Variants of a minibinder against a bacterial DUF4258 protein

The target is a bacterial DUF4258 domain-containing protein.

Target sequence: MKLIYRKHAIIRMFERGIRDEDIRWVLSSGEIISDYPNDSPYPSRLILGWVDKNPIHVLTAQAEDDQMIVITAYRPDSKLWESDFKRKRP

Starting binder sequence: MLSIKQQIRLAESPAELVRIMELFWRLMAVSAKYRRQPASVKAVVKKRIDEVDKDDGELDAAREEKANRQ

Structure prediction before any mutation:
């Protein structure tokens, strides 16, 4: 699996203390929680993973040649997400 | 070995910047000297990423907002 980081993702990973190894862990072991089939040039998906009991969301798209594009990554806000971090609070 | 900031200024790709940022995080874990530098390193990263990558960061920010707020 080859990762291609978008500029936005790199900046946010630095700001949020999210490492390449965290991204790789989330993409390999995480759960798809949202799908964005109309994103261009490739459909994107939101992946939930857990690093040291902390939730991380990664927005990713599958590109050609077994490449994964990392669009962004963030630590979801518990004020916006249910305790499972899969569903938004009403 | 070049300093973290010098390595960032010479990076030629986003992938290289990710590698250098990982080195910086490791140095912060073991050195108080590096723990005092994150703002200046962040500024150098932001400048260099704009020079080596022409991705539409505003589009990606909008996608993040849509995902995280919707």
């Amino acid at each position: 699996m080859k990762l291609i980081y978008r500029k936005h993702a790199i900046i946010r990973m630095f700001e949020r203390g999210i490492r390449d190894e965290d991204i790789r862990w989330v993409l390999s072991s995480g759960e798809i929680i949202s799908d964005y089939p109309n994103d261009s040039p490739y459909p994107s998906r939101l992946i939930l993973g857990w690093v040291d009991k902390n939730p991380i969301h990664v927005l990713t798209a599958q590109a050609e040649d077994d490449q994964m594009i990392v669009i962004t990554a963030y630590r979801p806000d518990s004020k916006l997400w249910e305790s499972d971090f899969k569903r938004k609070r009403p | 070995m070049l300093s973290i900031k010098q390595q960032i200024r010479l990076a030629e790709s986003p992938a290289e910047l990710v590698r250098i940022m990982e080195l910086f995080w490791r140095l912060m874990a073991v050195s108080a000297k590096y723990r005092r530098q994150p703002a200046s390193v962040k500024a150098v990263v932001k400048k260099r990423i704009d020079e080596v990558d022409k991705d539409d960061g505003e589009l990606d920010a909008a996608r993040e907002e849509k995902a995280n707020r919707q």

Every structure here is modeled and every binding effect is a prediction; none is measured.

The call for A67V is that predicted binding stays flat. In binder helix 4, A67 rests against target L46 and hydrogen bonds through its backbone to target K88. Valine keeps that bond but leans on target Y36 instead, while binder K66 loses Y36 and binder R63 loses its salt bridge to target D39. The larger side chain seems to rearrange the contacts for no net gain. The starting binder remains the parent sequence, the best design so far and the basis for the next comparison.

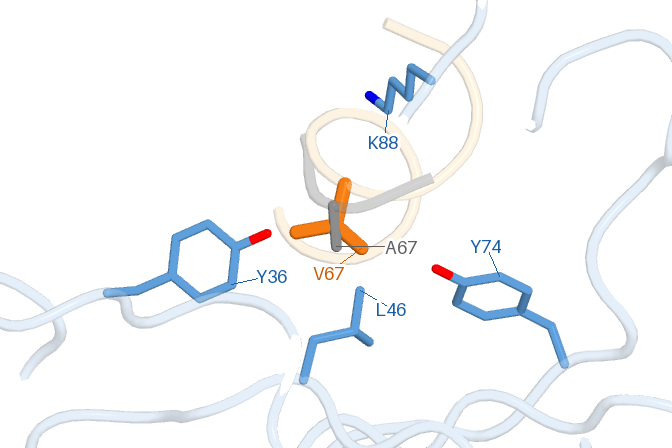
A67V, with the old side chain in gray, the new one in orange, and target Y36, L46, Y74 and K88 in blue. In every panel, a dashed line is a polar contact in that particular model; the discussion ignores those that don't recur across predictions.

Under K46M, the modeled interface becomes neither stronger nor weaker. Binder K46, in helix 3, only grazes target I11, and methionine finds no lasting contact. A hydrophobic side chain apparently has little to bury itself against here, and the change is not kept.

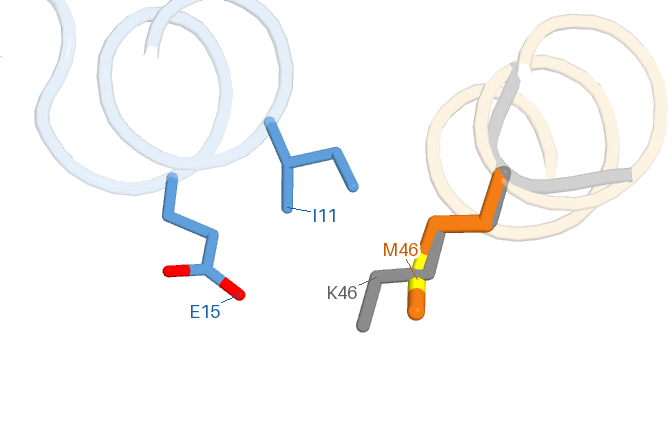
K46M beside target I11 and E15.

In summary, K66E is a predicted setback. The helix 4 lysine lies against target Y36, whereas the glutamate variant cannot be placed reliably on the target. Reversing the charge near target D39 may cause repulsion, though there is no dependable structure to confirm it. K66 stays.

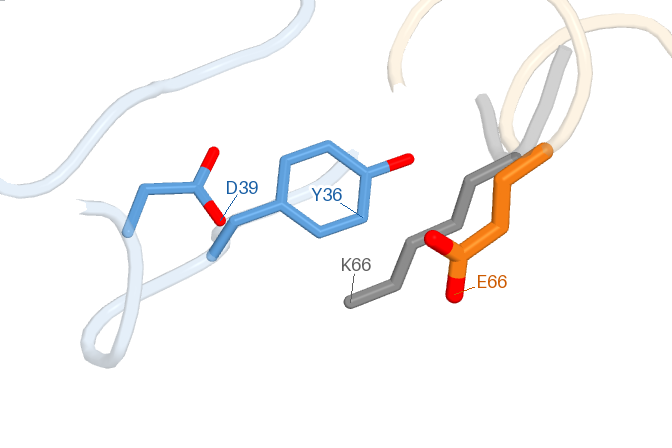
K66E with target Y36 and D39.

What E22L produces is much weaker predicted binding. E22, in binder helix 2, touches target D20 and hydrogen bonds to its backbone, despite their like charges. With leucine, the model settles on no clear binding arrangement. A hydrocarbon side chain cannot make that hydrogen bond, which plausibly accounts for the loss, and the parent sequence keeps E22.

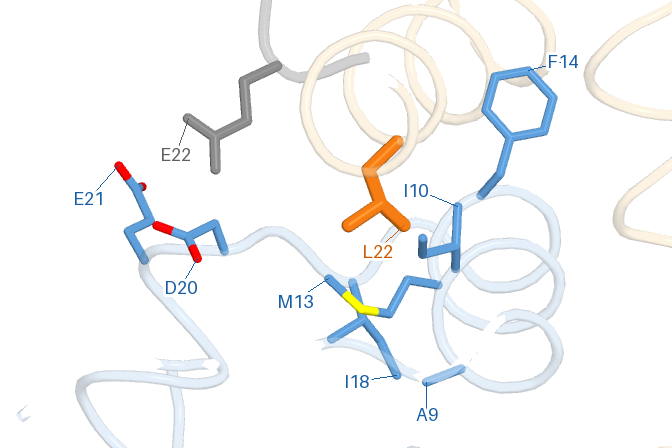
E22L laid onto the parent sequence's pose, near target I10, M13, F14, I18 and D20.

The computed effect of K42Y on binding is neutral. From helix 3, K42 lies across target F14 and E15 and forms a salt bridge with E15. Tyrosine touches both, adds target I11 and replaces the salt bridge with a hydrogen bond. The extra packing may offset the lost charge pair. The change is not carried forward.

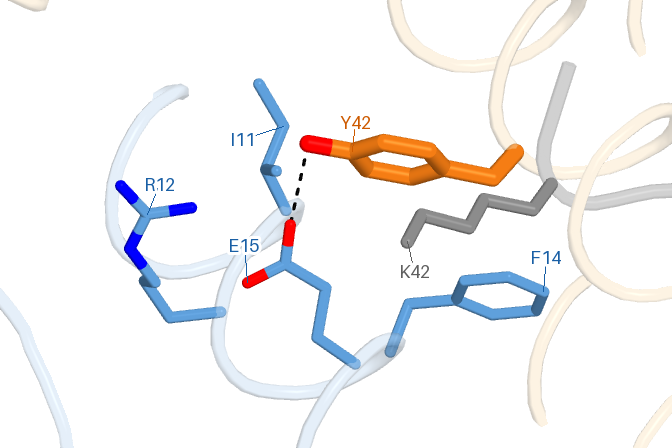
K42Y among target I11, R12, F14 and E15.

For R63T, the call is that predicted binding goes down. R63 reaches from helix 4 to pair with target D39 and hydrogen bond to the backbone of target S40. The threonine variant has no trustworthy placement, so its contacts are unknown. Threonine is probably too short to reach this surface, and arginine is retained.

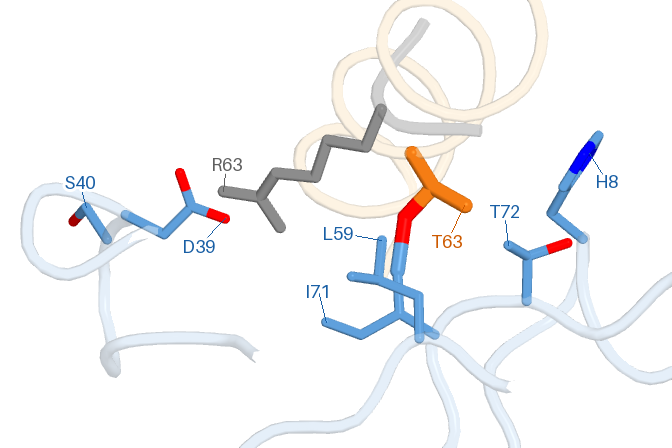
R63T with target H8, D39, S40, L59, I71 and T72.

Under I49L, the interface is expected to become stronger. I49, in helix 3, sits against target K7 and I11; leucine holds both and also reaches target I10. Nearby, binder K46 settles onto I11, while binder D53 slips off K7. The two side chains are the same size, but leucine branches farther from the backbone, which likely fits this face of the target helix better. I49L joins the parent sequence.

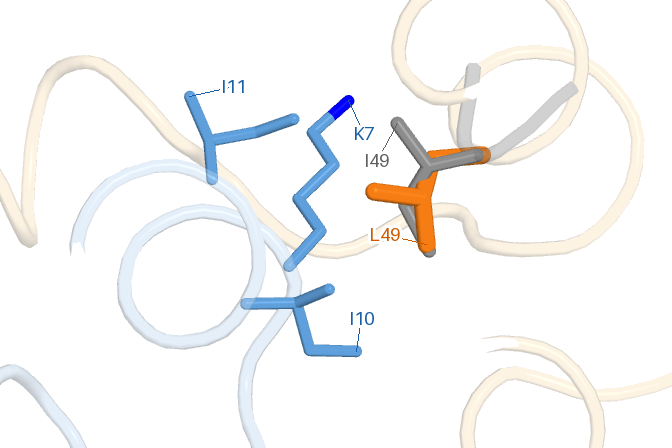
I49L against target K7, I10 and I11.

K66Y amounts to a large predicted setback. In the current parent sequence, K66 contacts target Y36 and makes a backbone hydrogen bond to target K88. Tyrosine leaves the binder's position on the target uncertain. Since glutamate also fares poorly, the site may favor lysine's positive charge or its slim, flexible chain. The change is dropped.

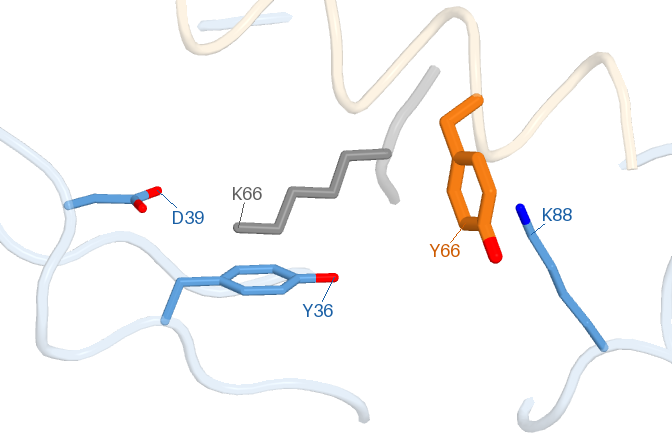
K66Y near target Y36, D39 and K88.

What V45L produces in the model is much tighter binding. V45, in helix 3, just brushes target I11, while leucine nestles against target I10, I11 and F14. Helix 2 adjusts as well: binder M21 trades target I10 for M13, and binder W25 picks up target M13 and I18. The extra carbon probably fills a gap over this hydrophobic patch, a helical turn away from binder L49. V45L is carried forward with I49L.

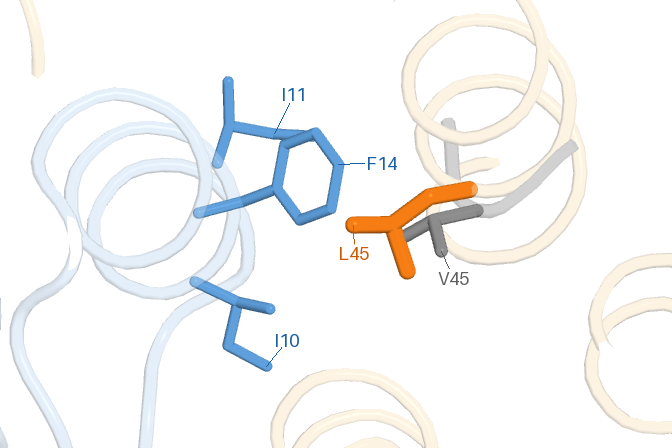
V45L facing target I10, I11 and F14.

The predicted effect of D56I on binding is strongly detrimental. D56, in the loop between binder helices 3 and 4, hardly meets target R6. Isoleucine does lie against R6, but neighboring binder D55 loses both its salt bridge to R6 and its backbone hydrogen bond to target K7. Farther off, binder E22 leaves target R19 and binder E64 meets target R12. Aspartate often suits tight turns, so a bulky, beta-branched replacement may distort the loop that positions D55. D56 is kept.

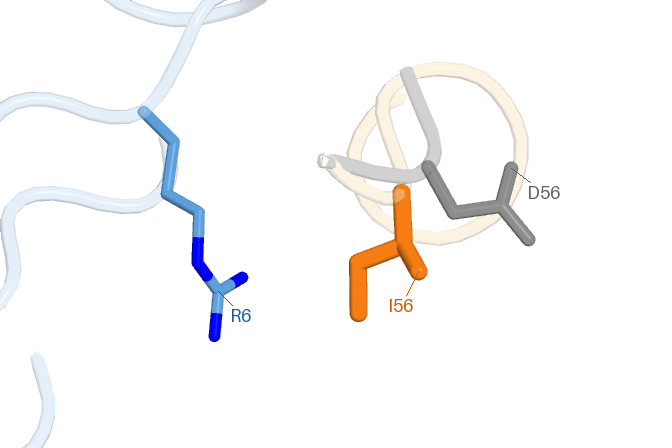
D56I next to target R6.

The call on K46S is flat predicted binding. Binder K46 now rests on target I11, and the short serine all but gives up that contact. Together with the methionine result, this suggests that the position contributes little. The parent sequence is unchanged.

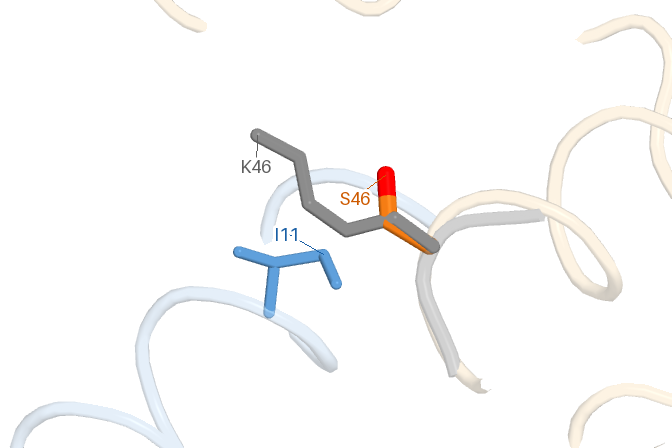
K46S alongside target I11.

Under E22D, the modeled interface becomes weaker. E22 at this stage lies along target R19 and hydrogen bonds to the backbone of target D20. Aspartate loses the bond and only skims R19. Binder W25 also lets go of target M13 and I18, although binder D53 gains a backbone hydrogen bond to target K7. Read alongside E22L, this implies that the position needs both a hydrogen bond acceptor and the length to deliver it. Glutamate stays.

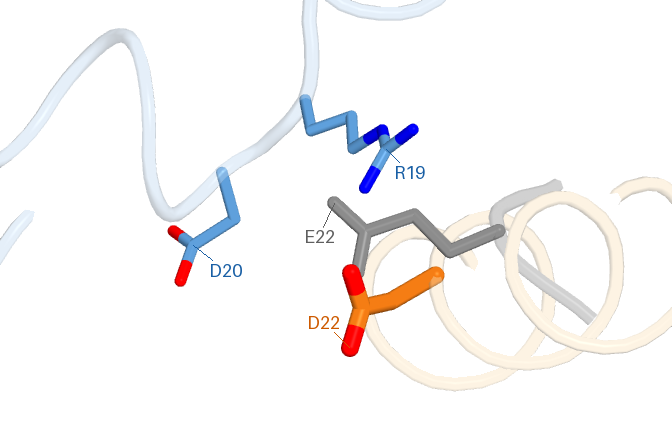
E22D with target R19 and D20.

In sum, R63L is neutral for predicted binding. In this parent sequence, R63 still bonds to the backbone of target S40, but it lacks the D39 salt bridge and sits near the like-charged target R6. Leucine gives up the bond, removes that charge and contacts target I71. Binder E64 meanwhile touches target R12 and loses its salt bridge to target R16. These effects may cancel, with leucine reaching a hydrophobic surface that the shorter threonine, tried in an earlier background, perhaps cannot. R63 remains.

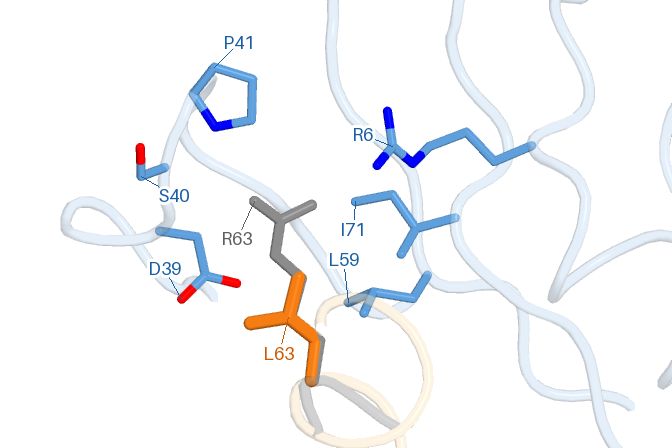
R63L among target R6, D39, S40, P41, L59 and I71.

What W25F yields is tighter predicted binding. The helix 2 tryptophan spreads over target M13, F14, G17, I18 and R19, and phenylalanine retains only F14, G17 and R19. The contacts therefore do not explain the gain, though the smaller ring may sit more easily where the target helix ends at G17. W25F enters the parent sequence.

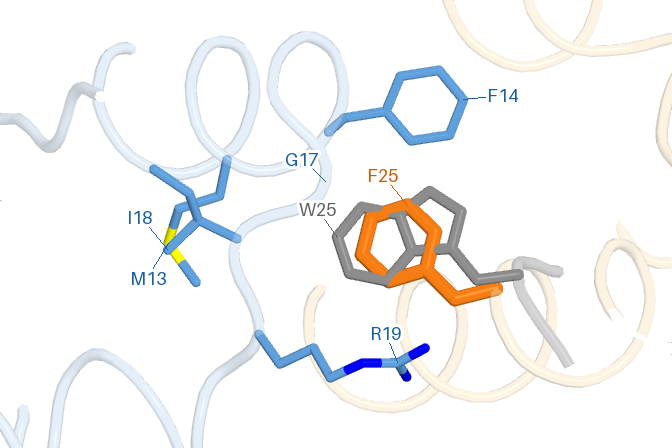
W25F beside target M13, F14, G17, I18 and R19.

The computed effect of D53S on binding is favorable. This loop position touches target K7 as either aspartate or serine. The difference appears at binder D55, which gains a hydrogen bond to the K7 backbone; binder R69 also comes near the like-charged target K88. Removing a negative charge between binder D50 and D55 may help the loop settle against the target. D53S is carried forward.

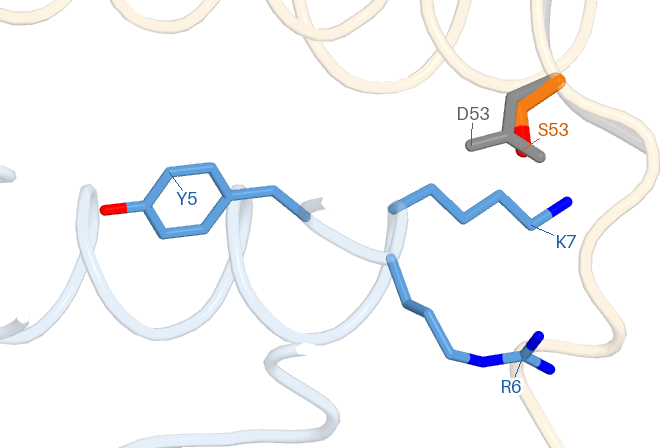
D53S near target Y5, R6 and K7.

The call for F24E is that predicted binding falls sharply. Binder F24, in helix 2, lies against target F14, while glutamate makes no stable contact with the target. Binder L45 also loses target I11, and binder K42 approaches the like-charged target R12; a new contact between binder E22 and target D20 does not compensate. The likely cause is a charge replacing an aromatic ring in the hydrophobic cluster around F14. The change is rejected.

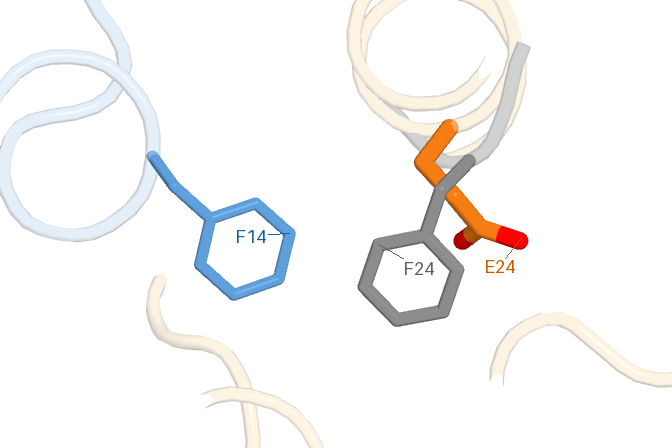
F24E with target F14.

The best design overall is W25F+V45L+I49L+D53S, which has a confidently modeled interface and is predicted to bind far better than the starting binder.

Final binder sequence: MLSIKQQIRLAESPAELVRIMELFFRLMAVSAKYRRQPASVKAVLKKRLDEVSKDDGELDAAREEKANRQ

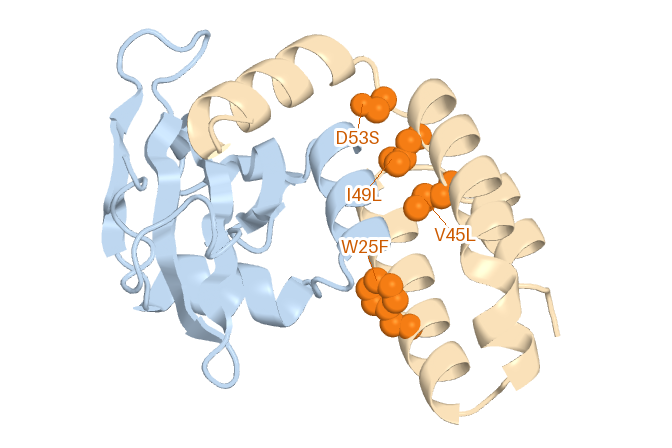
The whole final complex, with the target in pale blue, the binder in pale orange and the side chains that differ from the start as orange spheres.

The predictions favor a binder that covers the target's hydrophobic patch at I10, I11 and F14 with closely fitting nonpolar side chains. Leucine does better than the original beta-branched residues at binder positions 45 and 49, with the larger gain at 45. Phenylalanine suits positions 24 and 25. Glutamate at 24 is very costly, and tryptophan's broader coverage at 25 does less well than the smaller ring.

Around that patch, the models favor polar groups with the reach and support to meet their partners. Binder position 22 needs glutamate to reach the backbone of target D20, and neither aspartate nor leucine substitutes. The binder loop facing target R6 and K7 does best with serine at 53 and aspartate at 56, apparently because they position D55. In helix 4, binder D60 pairs with target R6 and binder E64 with target R12 and R16, although no variant tests either. Lysine is preferred at binder 66, where glutamate and tyrosine are best avoided, and 63 accepts arginine or leucine but fares worse with threonine. The changes tried at binder 42, 46 and 67 make little predicted difference.